Q: The target is the DUF2007 domain-containing protein from Capnocytophaga canimorsus: MLETKLRKLFEGSIIEVQRLKSALEESGIQPIVKDRSESGILAGFAGEIFMQAEVFVFEDQYAIAYEILKAIEENY

The starting nanobody, numbered sequentially along its chain: EVQLLESGGGEVQPGGSLRLSCAASGFTVRNAMLSWYRQAPGKQREWVSTILLNGRLIYAESVKGRFTISRDNAKNTLYLQMSSLRAEDTAVYYCAKNRPPGEISEDPPQSYWGQGTLVTVKP

A: All structures and outcomes here are computed rather than measured, so real binding may differ.

Q: If we put phenylalanine in place of the binder's Thr50, do we lose affinity?

A: Yes, predicted affinity falls sharply. Thr50, in CDR2, rests against the target's Ile64, and with phenylalanine no reliable binding pose emerges. The ring is probably too bulky here.

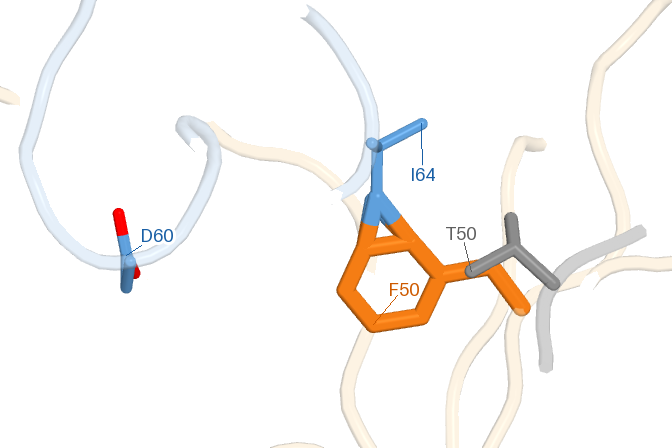
Phenylalanine (orange) in place of Thr50 (gray), with target Asp60 and Ile64 (blue). In every panel, a dashed line is a polar contact in that particular model; the description keeps to bonds found in a majority of the models.

Q: How would you rate threonine in place of Leu52?

A: Beneficial, most likely, and this candidate becomes the current lead. In CDR2, leucine touches target Ser27 and Ile68, while threonine keeps only Ser27. However, binder Leu53 gains packing against Ser27, and binder Asn54 a backbone hydrogen bond with target Glu26. The smaller side chain may let the loop settle closer.

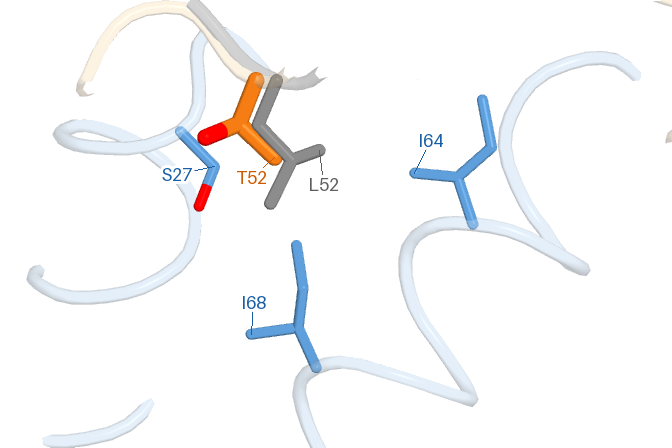
Threonine in place of Leu52, with target Ser27, Ile64 and Ile68.

Q: Do serine in place of Arg30 and valine in place of Pro100 hurt binding?

A: No, together they are predicted to help, and both join the current lead. Position 30, in CDR1, has no lasting target contact either way. In CDR3, valine grazes target Gly28, where proline had no stable contact. Binder Pro101 gains target Gln30, while binder Tyr37 and Pro108 lose target Asp60 and Phe58, respectively. This candidate alone cannot divide the credit.

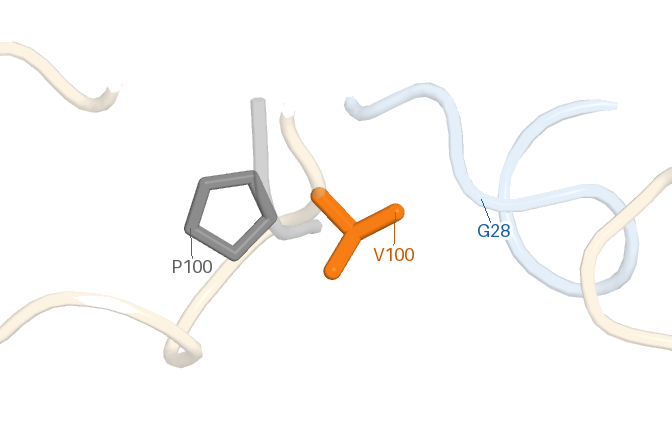
Valine in place of Pro100, with target Gly28.

Q: Is the binder improved by arginine in place of Thr50?

A: It appears not; modelled binding is much worse. Threonine lightly touches target Ile64, whereas arginine leaves no convincing pose. As with phenylalanine, size is a plausible cause.

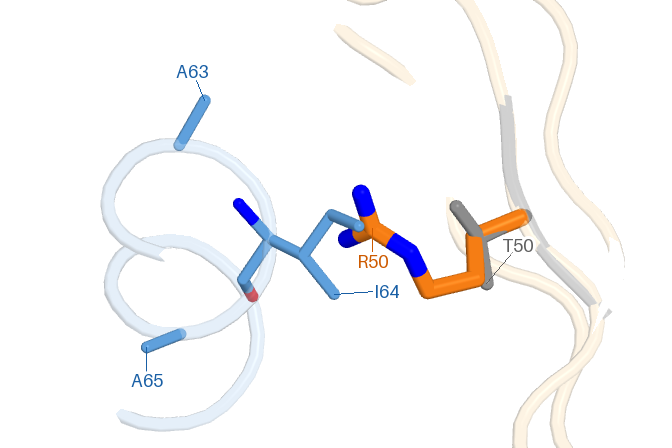
Arginine in place of Thr50, overlaid on the earlier pose, with target Ala63, Ile64 and Ala65.

Q: Is the interaction likely to be reinforced by glutamate in place of Pro108?

A: No, likely undermined. Neither residue holds a target contact at this CDR3 position, but binder Arg99 loses its salt bridge to target Asp60 and its packing against target Gln61. The added negative charge or the loss of proline's rigidity may unsettle the loop.

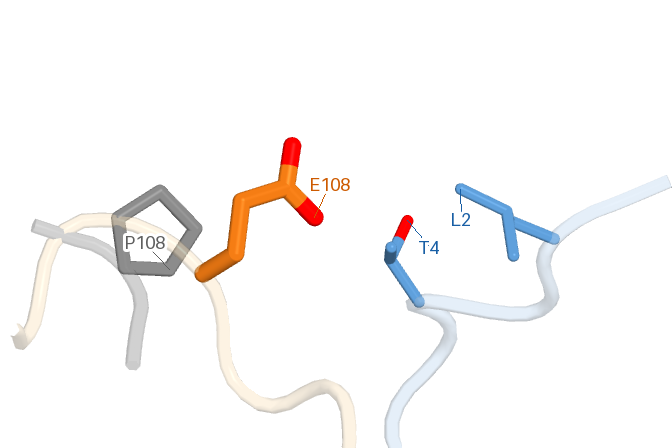
Glutamate in place of Pro108, with target Leu2 and Thr4.

Q: Gain, loss or no change from aspartate in place of both Arg99 and Ser111?

A: A large predicted loss. In CDR3, Arg99 pairs with target Asp60 and Ser111 brushes it; with two aspartates, the binder cannot be confidently placed. Repulsion from Asp60 is plausible, though neither change is isolated.

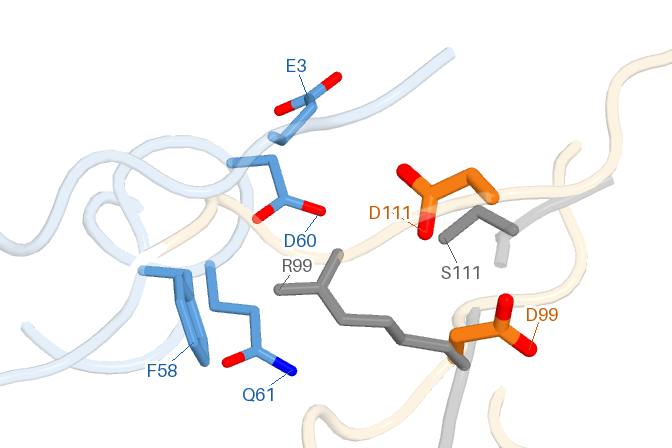
Aspartate in place of Arg99 and Ser111, overlaid on the earlier pose, with target Glu3, Phe58, Asp60 and Gln61.

Q: If we put leucine in place of Arg99, do we lose affinity?

A: Yes, computed affinity drops steeply. Leucine gives up arginine's contacts with target Asp60 and Gln61 and only skims target Gly28. The binder shifts, and its framework Glu61 loses a salt bridge to target Lys70. Arginine seems to anchor the orientation.

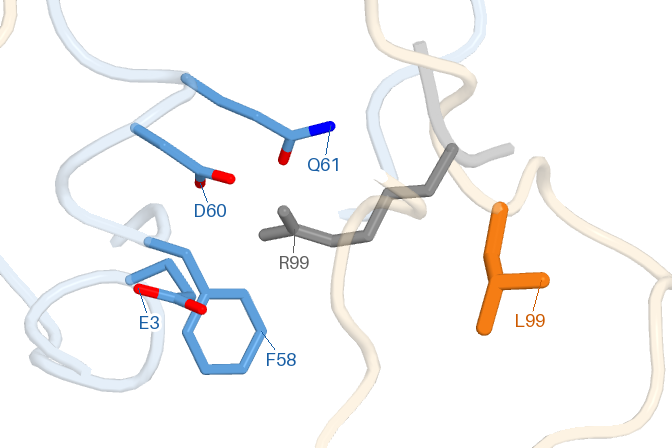
Leucine in place of Arg99, with target Glu3, Phe58, Asp60 and Gln61.

Q: How would you rate tyrosine in place of Asn54?

A: Very harmful, most likely. Asn54, in CDR2, lies against target Glu26 and shares a backbone hydrogen bond with it. Tyrosine yields no dependable pose. Its ring may not fit, or may disfavor the loop shape that bond needs.

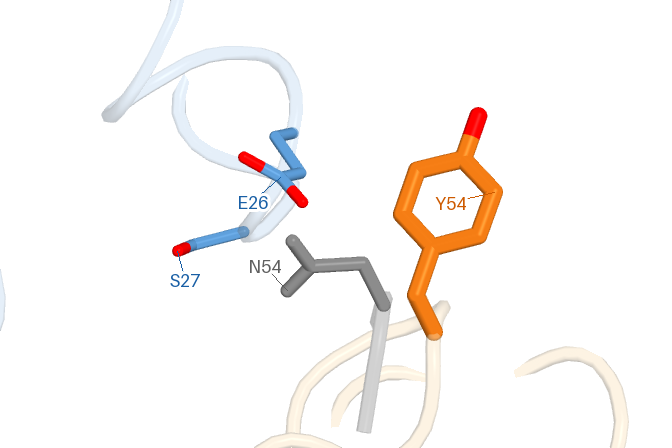
Tyrosine in place of Asn54, with target Glu26 and Ser27.

Q: Does proline in place of Val100 hurt binding?

A: Yes, it is predicted to hurt. The light touch on target Gly28 disappears, binder Met33 loses target Ile64, and binder Pro101 loses target Gln30. Since Ser30 stays, this reversal suggests that valine itself contributes.

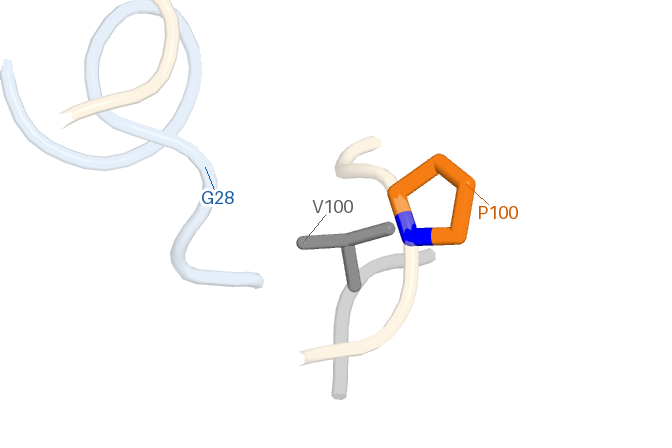
Proline in place of Val100, with target Gly28.

Q: Is the binder improved by glycine in place of Val100?

A: It appears not; predicted binding worsens greatly. Glycine still grazes target Gly28, and binder Tyr37 regains its hydrogen bond to the backbone of target Asp60. But binder Arg99 and Pro101 lose their packing against target Gln61 and Gln30, respectively. Glycine may leave CDR3 too flexible.

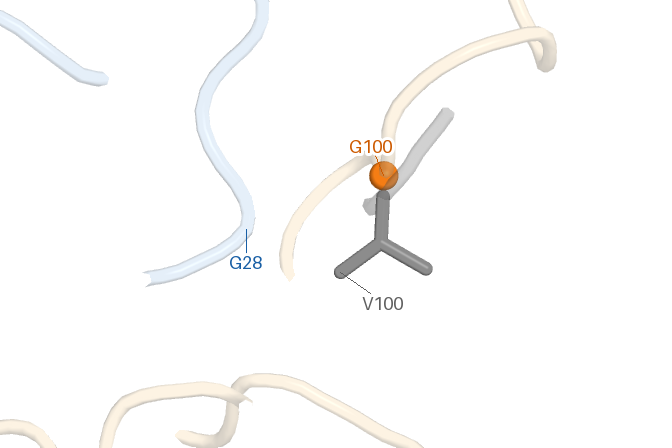
Glycine in place of Val100, with target Gly28.

Q: Is the interaction likely to be reinforced by valine in place of Ile58?

A: Yes, likely reinforced, and this candidate becomes the current lead. The CDR2 side chain trades contact with target Ile64 for target Glu67, a helical turn away. Being one carbon smaller, valine may fit the helix more comfortably.

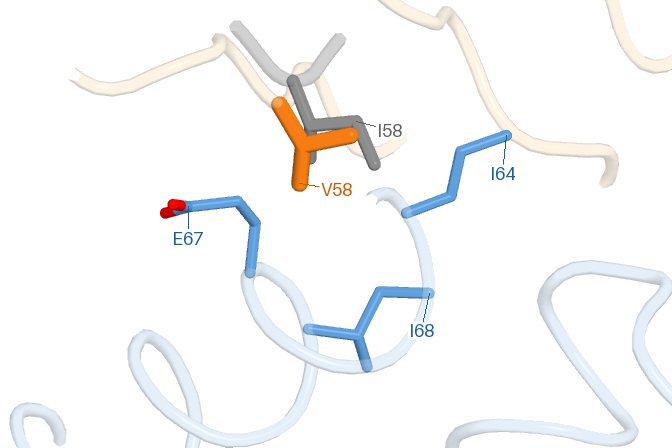
Valine in place of Ile58, with target Ile64, Glu67 and Ile68.

Q: With Val58 now in the binder, gain, loss or no change from glycine in place of Val100?

A: A large loss is predicted again. Both residues skim target Gly28. With glycine, binder Arg99 even adds packing against target Phe58 and a backbone hydrogen bond to target Gln61, and binder Pro101 reaches Gly28. The contacts do not explain this result.

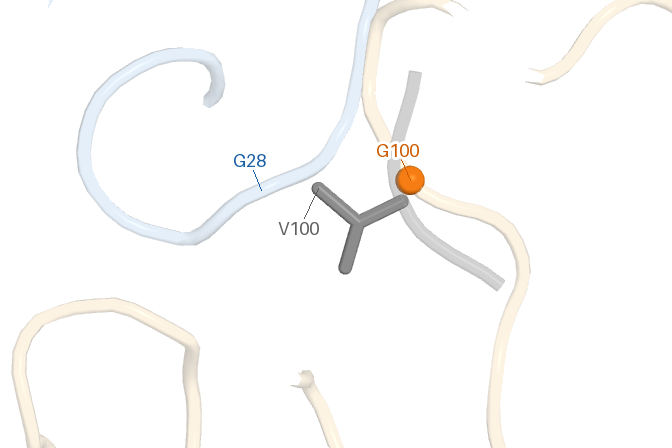
Glycine in place of Val100, with target Gly28.

Q: If we put histidine in place of Thr52 and leucine in place of Arg56, do we lose affinity?

A: Yes, expected affinity falls a long way. In CDR2, Thr52 sits against target Ser27, and Arg56 just reaches target Ile68 and Ala71. The candidate has no trustworthy pose. Histidine may crowd the loop, but either change could be responsible.

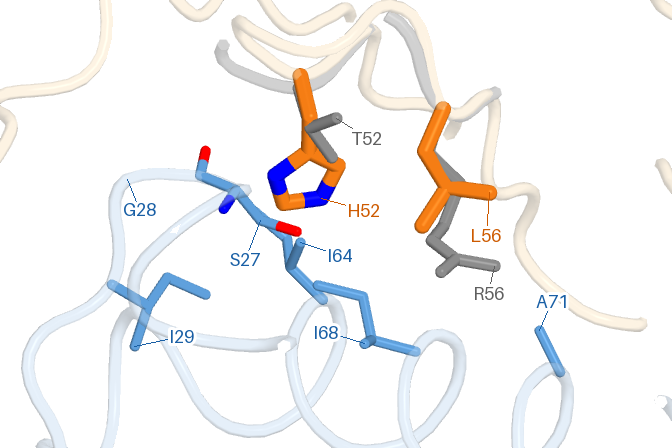
Histidine in place of Thr52 and leucine in place of Arg56, overlaid on the earlier pose, with target Ser27, Gly28, Ile29, Ile64, Ile68 and Ala71.

Q: How would you rate asparagine in place of Met33?

A: Severely harmful, most likely. Met33, in CDR1, nestles against target Gly28, Ile29 and Ile64, and with asparagine the binder's placement becomes uncertain. A short, polar side chain probably cannot fill this hydrophobic patch.

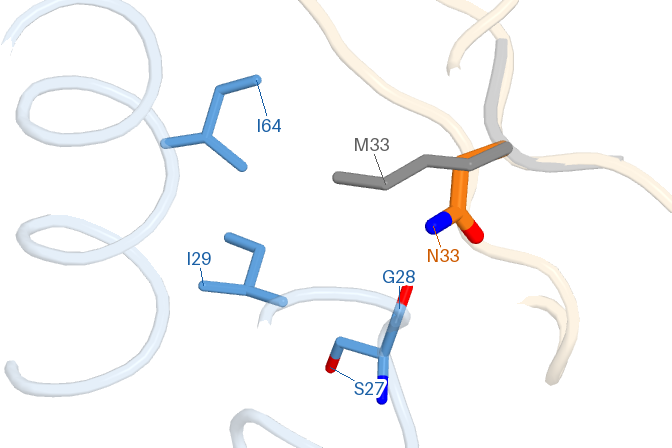
Asparagine in place of Met33, overlaid on the earlier pose, with target Ser27, Gly28, Ile29 and Ile64.

Q: Does lysine in place of both Val58 and Arg99 hurt binding?

A: Yes, modelled binding suffers badly. Val58 contacts target Glu67, and Arg99 target Asp60 and Gln61, but the lysines give no credible pose. Positive charge near these acidic residues is apparently not enough, though the two effects cannot be separated.

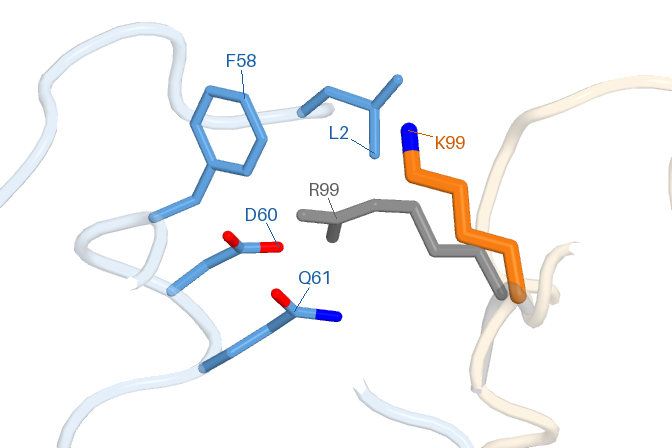
Lysine in place of Arg99, overlaid on the earlier pose, with target Leu2, Phe58, Asp60 and Gln61.

Q: Is the binder improved by histidine in place of Asn54?

A: It appears not; computed binding is far weaker. Asparagine's packing and backbone bond with target Glu26 give way to an uncertain pose. Together with tyrosine, this suggests that rings suit the position poorly.

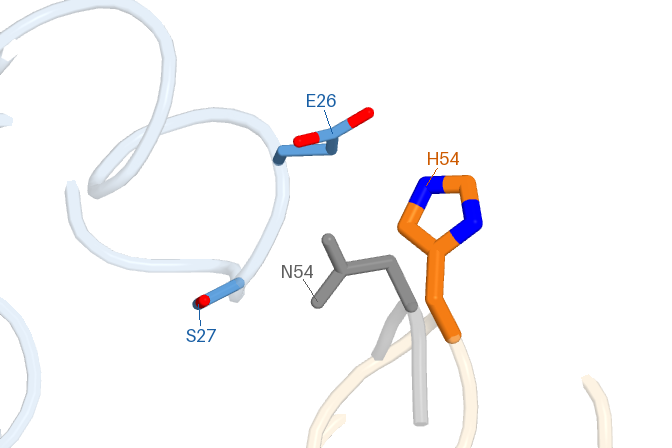
Histidine in place of Asn54, with target Glu26 and Ser27.

Q: Which candidate is best overall?

A: The one with serine in place of Arg30, threonine in place of Leu52, valine in place of Ile58 and valine in place of Pro100. It is predicted to bind far better than the starting nanobody, with moderate confidence in its interface.

Its sequence: EVQLLESGGGEVQPGGSLRLSCAASGFTVSNAMLSWYRQAPGKQREWVSTITLNGRLVYAESVKGRFTISRDNAKNTLYLQMSSLRAEDTAVYYCAKNRVPGEISEDPPQSYWGQGTLVTVKP

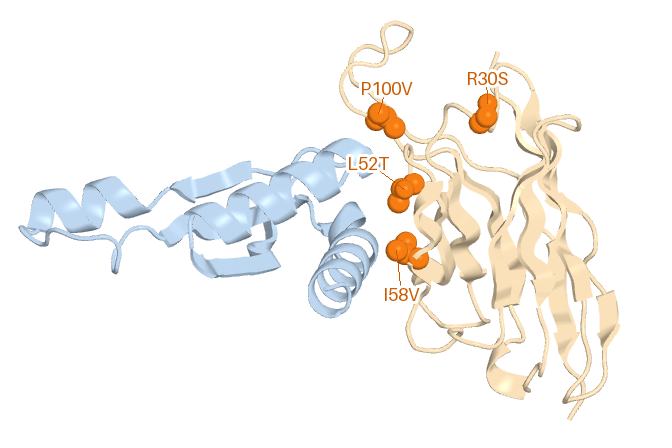
The whole final complex, with the target pale blue, the binder pale orange and side chains that differ from the start as orange spheres.

Q: What does this target want from a binder?

A: The predictions favor hydrophobic cover for target Ile64, supplied by binder Met33 and framework Trp47, with a small Thr50 alongside. In CDR2 they favor compact Thr52 and Val58, against target Ser27 and Glu67, and backbone hydrogen bonds from binder Leu53 and Asn54 to target Ser27 and Glu26. In CDR3 they favor Arg99 paired with target Asp60, and Val100, which may position binder Pro101 against target Gln30. Framework Glu61 and Lys64 add salt bridges to target Lys70 and Glu67, though each also lies near a like charge.

The predictions disfavor bulk at binder position 50, rings at 54, a short polar residue at 33, replacing Arg99, glycine or proline at 100, and glutamate at 108.